User: A phenylalanine exposed on a strand marks this site on the UPF0248 protein DRP03_01165, from a Candidatus Aenigmatarchaeota archaeon. How does a 64-residue minibinder meet it?

Target: MVYNTINKLKWTNKLGRCKIIFVHRGATNNIKTISGDQITEVRKTYFCYKSNGKETFIPYHRVKMIKIDGRVIWKRLRRSG

Starting binder: SFIEYIMYRIDRLIYRYEENGGNEKVKRIIRELLEYLDRYAFQNEQLSEQEVEELLEKAEKILQ

Modelled complex:
């Protein structure tokens, strides 16, 4: 579950080493990547991040992949349903 | 499922909020919706479909 992964990274102070890859319409190939240190809040069903002074919400169902130091540590299964 | 439908509606609302430049009233409603779902999913609170629809519609009207 995405929450468990992100929350663990938060409490072990590893967010700055991770990249979160998620669906974002309007981004190149509808995929956006942020550094974990952009995250401002972690809740059980979503996280918030700030970019250019604006905060927004990313529900976990958008998350496709989490990497730490370039290595994939979580990946969404492609099958819908 | 109703939860998947509501998440889809919230997802669309978040995109419109971003396009609008971050309207503070809409931000507050999005947070309320997400926190409501969090309590439903993890604290076994009842989910009122009518209350969720009313919040969604209120935010959508602000963004028109």
């Amino acid at each position: 579950m995405v929450y468990n992964t992100i929350n663990k990274l938060k409490w072990t102070n590893k967010l700055g080493r991770c990249k979160i890859i998620f669906v974002h319409r309007g981004a190149t190939n509808n995929i956006k990547t942020i550094s974990g240190d952009q995250i401002t809040e972690v809740r059980k069903t979503y996280f918030c991040y700030k970019s250019n002074g604006k905060e927004t919400f990313i529900p976990y169902h958008r998350v496709k992949m989490i990497k730490i130091d370039g290595r994939v540590i979580w990946k969404r299964l492609r099958r819908s349903g | 499922s109703f939860i998947e439908y509501i998440m889809y509606r919230i997802d669309r609302l978040i995109y419109r909020y971003e396009e609008n430049g971050g309207n503070e009233k809409v931000k507050r409603i999005i947070r309320e919706l997400l926190e409501y779902l969090d309590r439903y999913a993890f604290q076994n609170e009842q989910l009122s479909e009518q209350e969720v629809e009313e919040l969604l519609e209120k935010a959508e009207k602000i963004l028109q």

Expert: All structures and outcomes here are computed, not measured, and real binding may differ. That phenylalanine, target F57, is surrounded by I14 and Y17 from binder helix 1 and K27, I30, R31 and L34 from helix 2. Binder D11 reaches target H61 and R62. Each variant is made from, and compared with, the incumbent, the best design so far.

User: What happens with E18→I, K27→E and E35→D together?

Expert: Predicted affinity decreases sharply, and no reliable complex emerges. In the incumbent, E18 hydrogen-bonds to target H24 and T56, K27 pairs with target E55, and E35 with target R43. Isoleucine cannot make those hydrogen bonds, E27 would face a like charge, and aspartate has less reach. Any of these could contribute.

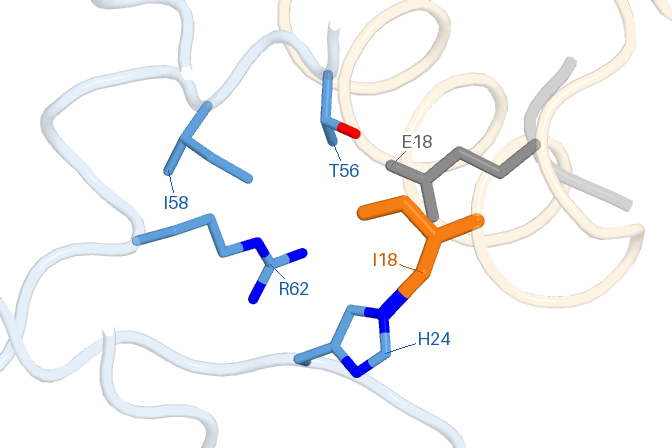
E18→I near target H24 and T56, with the old side chain gray, the new one orange and target residues blue. Here and below, any dashes link polar atoms that lie close in one sampled model; only those that persist from model to model count as bonds in the text.

User: And D38→E, on helix 2?

Expert: Predicted affinity increases. D38 only rests against target K44, whereas E38 keeps that contact and adds a salt bridge to target R43, probably because the extra methylene extends its reach. Binder E35 also settles against R43, while M7 leaves target H61. This variant becomes the incumbent.

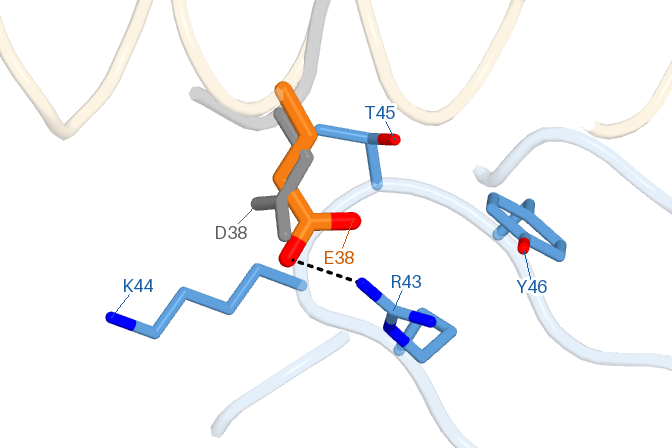
D38→E beside target R43 and K44.

User: What about E38→R?

Expert: There is a large decrease in predicted affinity. Arginine lies against target K44 and T45 but loses the R43 salt bridge. On helix 1, binder Y15 also loses contacts with target H24, R25 and R62, so the effect may extend beyond the charge reversal.

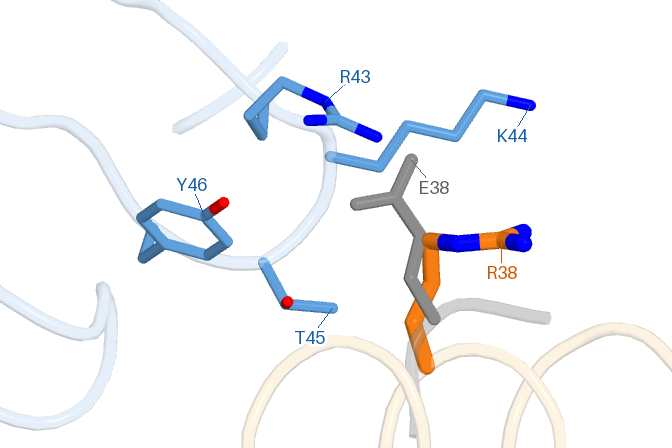
E38→R beside target R43, K44 and T45.

User: How does Y15→Q fare?

Expert: Predicted affinity decreases. The tyrosine spans target H24, R25 and R62 and hydrogen-bonds to the R25 backbone. Glutamine touches and hydrogen-bonds to R25 alone, and binder R12 now sits near that like charge. Losing R62 with nothing in exchange may be the cost.

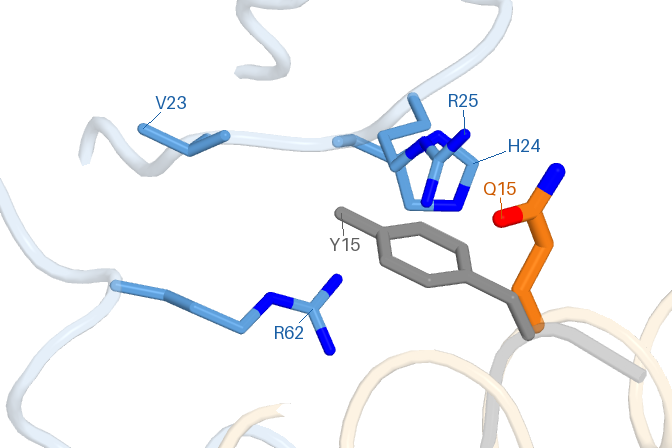
Y15→Q among target H24, R25 and R62.

User: Does V52→A, on helix 3, matter?

Expert: Predicted affinity is essentially unchanged. Neither side chain makes lasting contact with the target, and the incumbent keeps its valine.

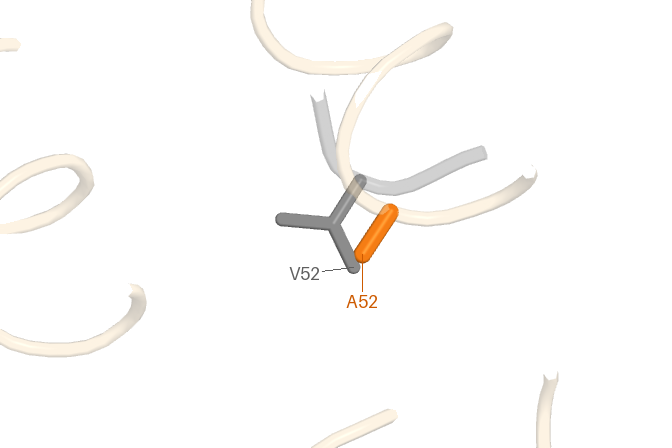
V52→A, with no target residue close enough to draw.

User: What comes of E18→Q, L34→A and E38→A?

Expert: The combination greatly decreases predicted affinity and yields no dependable pose. Alanines would remove most of L34's packing on target Y46 and F57, along with E38's salt bridge, while glutamine alters the hydrogen bonding available to target H24 and T56. Their separate effects are unknown.

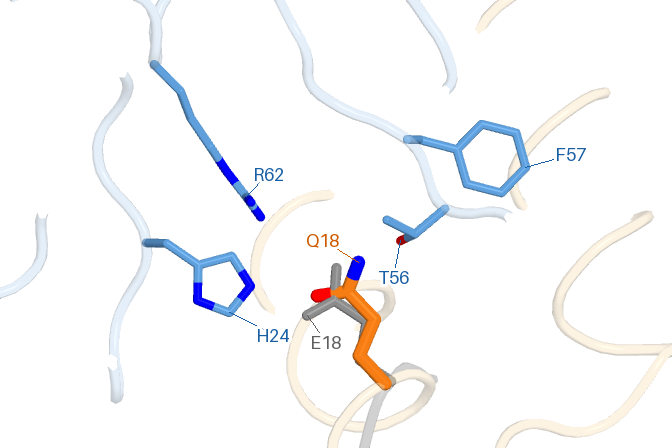
E18→Q, laid onto the incumbent's pose, near target H24 and T56.

User: And G22→Y, in the loop after helix 1?

Expert: This mutation increases predicted affinity. Glycine has no steady contact, but tyrosine lies against target K54 and E55. Its ring probably extends the interface by covering the nonpolar stems of those charged side chains. Y22 joins E38 in the incumbent.

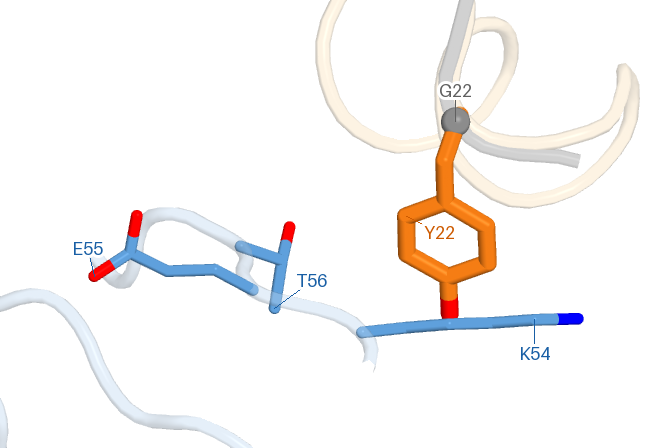
G22→Y beside target K54 and E55.

User: What does K27→A do?

Expert: It decreases predicted affinity. Early in helix 2, the lysine both packs against target F57 and forms a salt bridge with target E55. Alanine retains only the F57 contact, and binder Y15 loses contacts too. The position appears to benefit from a long side chain with a positive tip.

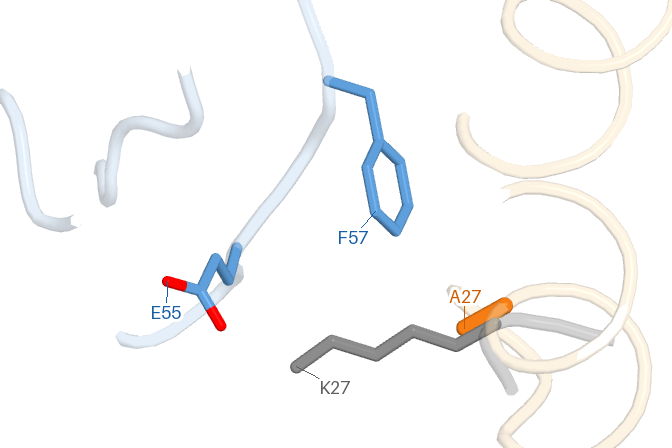
K27→A beside target E55 and F57.

User: How about I30→L?

Expert: Predicted affinity decreases steeply. Both isomers touch target F57. Elsewhere, binder Y17 stops packing on target T56, and E38 gains a hydrogen bond to the target K44 backbone. These shifts hardly explain so large a drop, though the different branching may disturb the fit around F57.

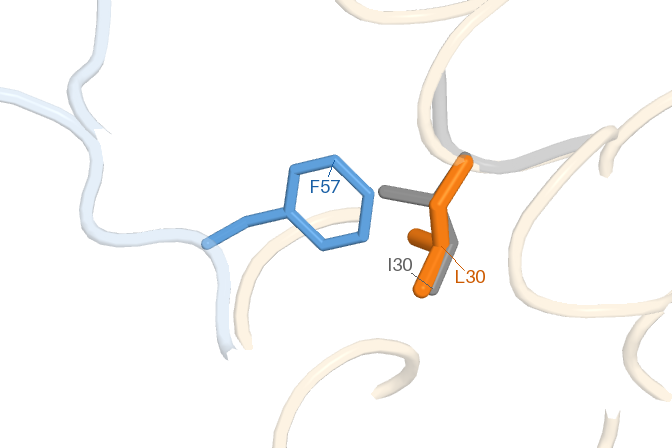
I30→L beside target F57.

User: And L34→F?

Expert: Predicted affinity holds about level. Like leucine, phenylalanine sits against target Y46 and F57, so this spot on helix 2 seems to have room for a ring. Binder D11 gains a backbone hydrogen bond with target R62, while E35 loses its salt bridge to target R43. L34 stays.

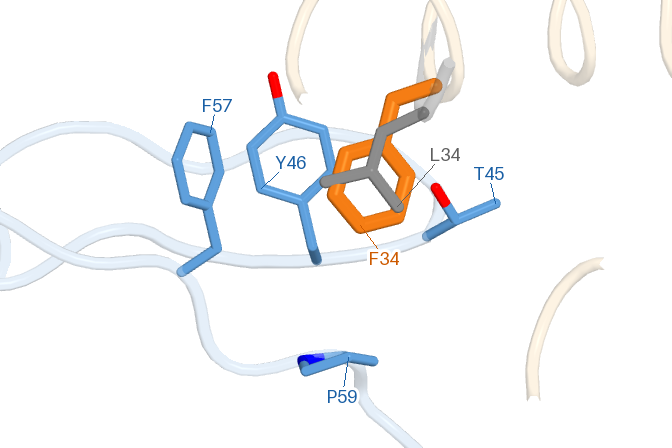
L34→F beside target Y46 and F57.

User: What about L34→P?

Expert: A large decrease in predicted affinity follows, with no trustworthy pose. Proline lacks the backbone NH that a helix needs, so it probably distorts helix 2 just where it covers target Y46 and F57.

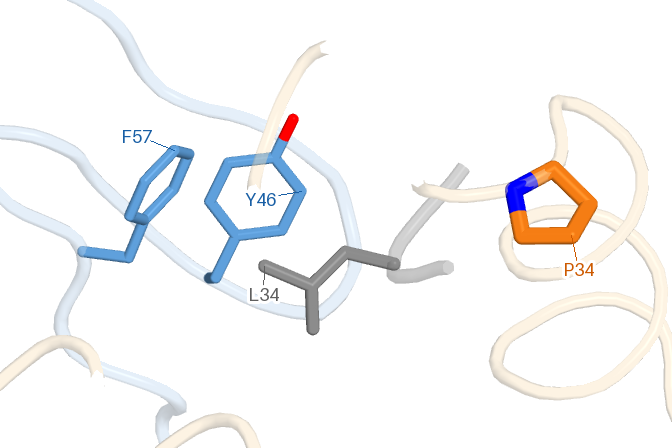
L34→P, laid onto the incumbent's pose, near target Y46 and F57.

User: How do Y17→W, K27→E and E38→K fare together?

Expert: Predicted affinity decreases heavily, and the binder's placement becomes uncertain. Y17 normally hydrogen-bonds to the target E55 backbone and packs on target T56 and F57, where tryptophan may fit poorly. The other mutations reverse the charges paired with target E55 and R43. No single cause can be separated out.

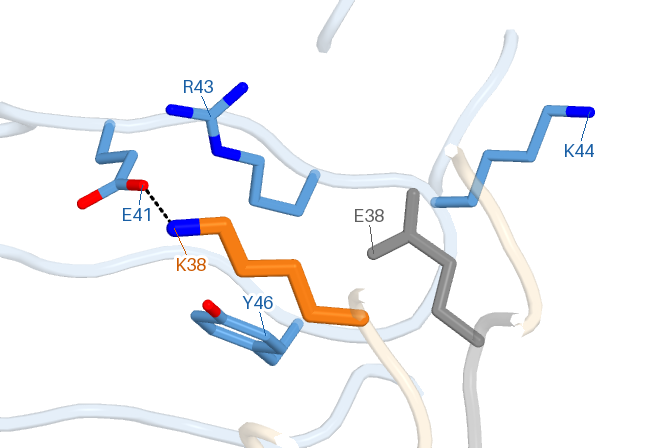
E38→K near target R43 and K44.

User: What does E38→R do now that the incumbent carries Y22?

Expert: This time predicted affinity barely changes. Arginine again gives up the salt bridge, sitting near the like charge of target R43, and binder Y15 again loses contacts. However, binder E35 gains packing and a hydrogen bond with target Y46. That, or Y22, may compensate, so the earlier penalty is no fixed rule. E38 stays.

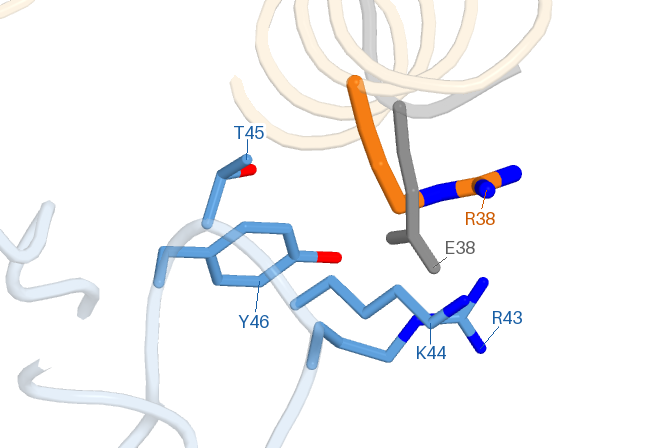
E38→R beside target R43, K44 and T45.

User: And F42→H, further along helix 2?

Expert: Little changes in predicted affinity. Phenylalanine covers target K44 and T45, while histidine touches only K44, and binder E35 packs less on target R43. This edge seems tolerant of a smaller, more polar ring, but F42 is retained.

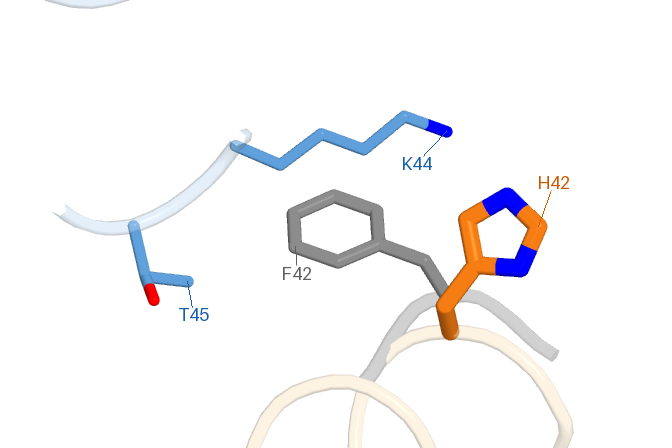
F42→H beside target K44 and T45.

User: What happens with Y15→D?

Expert: Predicted affinity stays about the same. Aspartate gives up the tyrosine's broad contact but forms a salt bridge with target R62, which glutamine cannot do. Binder D11 adds a backbone hydrogen bond with R62, while Y22 leaves target E55. Charge pairing plausibly offsets the lost packing. The incumbent keeps Y15.

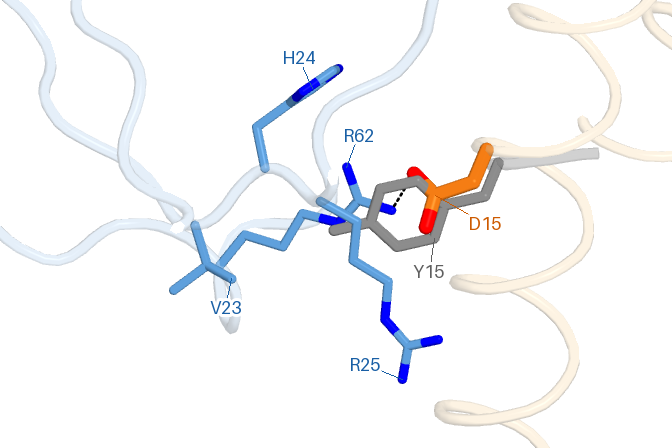
Y15→D among target H24, R25 and R62.

User: What about Y15→F, E19→D and E35→P?

Expert: Together they decrease predicted affinity severely, leaving no credible pose. F15 lacks the tyrosine hydroxyl, and E19 has no steady target contact to lose. Proline would remove E35's salt bridge to target R43 and could kink helix 2, making it a likely but unproven cause.

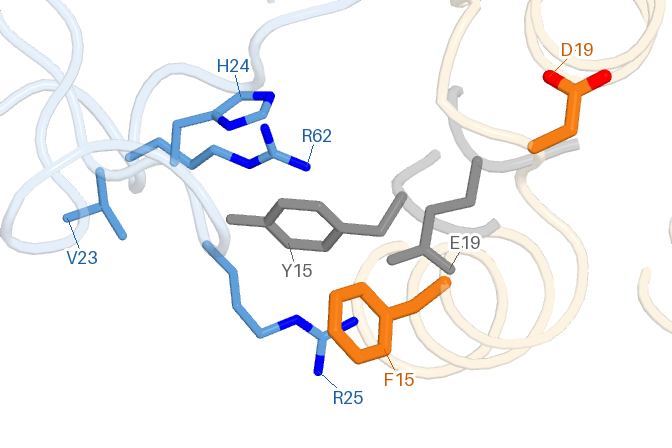
Y15→F and E19→D, laid onto the incumbent's pose, near target H24, R25 and R62.

User: And L34→F with L37→I and A41→M, all on helix 2?

Expert: Predicted affinity increases, making this variant the incumbent. F34 covers target Y46 and F57, I37 makes no steady target contact, and M41 just grazes target T45. Binder E38 trades its contact with target K44 for a hydrogen bond to T45. As with F34 alone, D11 gains a backbone hydrogen bond and E35 loses target R43. Since L34→F is neutral by itself, the gain seems to need one or both companions, perhaps through subtle repacking.

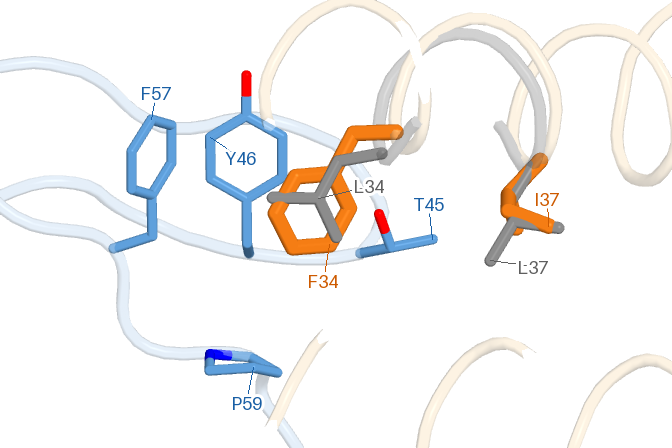
L34→F and L37→I near target T45, Y46 and F57.

User: How does Y36→F fare?

Expert: It leaves predicted affinity roughly where it is. Neither ring on this part of helix 2 engages the target steadily, so the hydroxyl appears dispensable. Y36 stays.

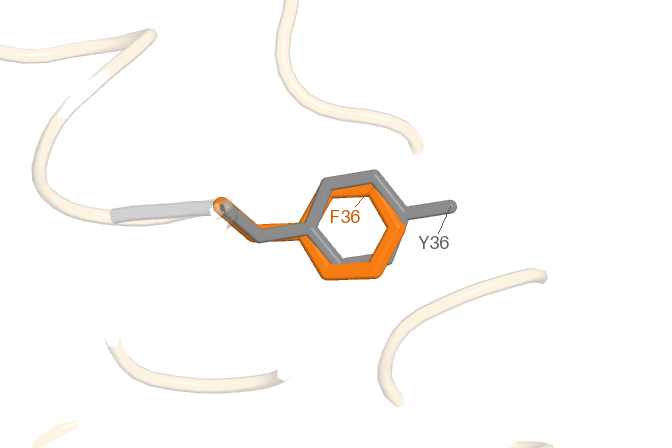
Y36→F, with no target residue close enough to draw.

User: And E18→R, on helix 1?

Expert: Predicted affinity decreases. Arginine still hydrogen-bonds to target H24 and adds a bond to the target R25 backbone, but loses glutamate's hydrogen bond to target T56. Binder D11 and Y15 also lose some contacts around target H61, R62 and H24. A longer, positive side chain may unsettle helix 1 against this basic patch.

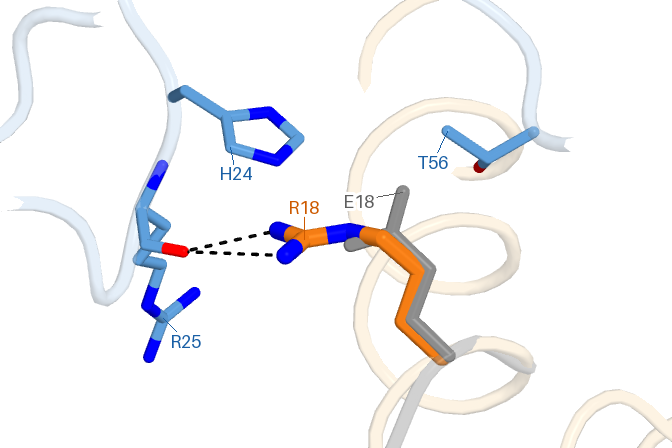
E18→R among target H24, R25 and T56.

User: Which design is best overall?

Expert: The one carrying G22→Y, L34→F, L37→I, D38→E and A41→M. Its predicted affinity is far above that of the starting binder, and its interface is confidently modelled.

Final binder: SFIEYIMYRIDRLIYRYEENGYNEKVKRIIRELFEYIERYMFQNEQLSEQEVEELLEKAEKILQ

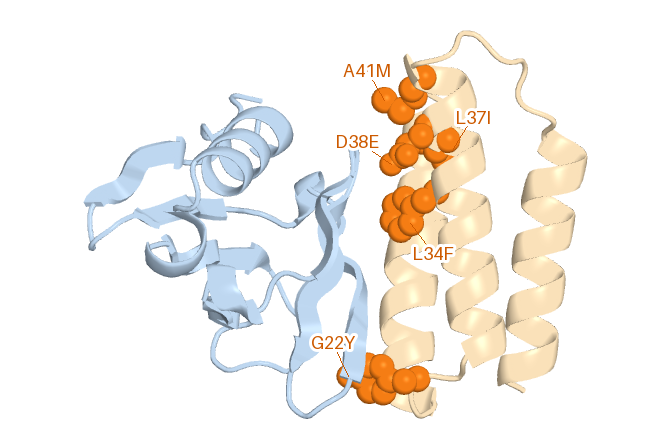
The final complex, with the target pale blue, the binder pale orange and the side chains that differ from the start as orange spheres.

User: So what does this target want from a binder?

Expert: The predictions favor a closely fitted nonpolar cover for target F57, built from binder I14, Y17, isoleucine rather than leucine at 30, and leucine or phenylalanine at 34. The best design pairs F34 with I37 and M41. At the rim, tyrosine at binder position 22 adds useful contact with target K54 and E55.

Around that center they favor complementary polar groups: binder K27 for target E55, E18 for target H24 and T56, and glutamate rather than aspartate at 38 to reach target R43. Binder position 15 accepts a broad tyrosine or an aspartate paired with target R62. Binder D11 and R31 keep salt bridges to target R62 and to E41 and E55 respectively, though neither they nor I14 is tested by mutation. Binder positions 36, 42 and 52 tolerate the modest changes tried.

The predictions disfavor proline within helix 2, alanine at 27, glutamine at 15 and arginine at 18. Arginine at 38 is neutral at best, and glutamate at 27 appears only in combinations that fare badly.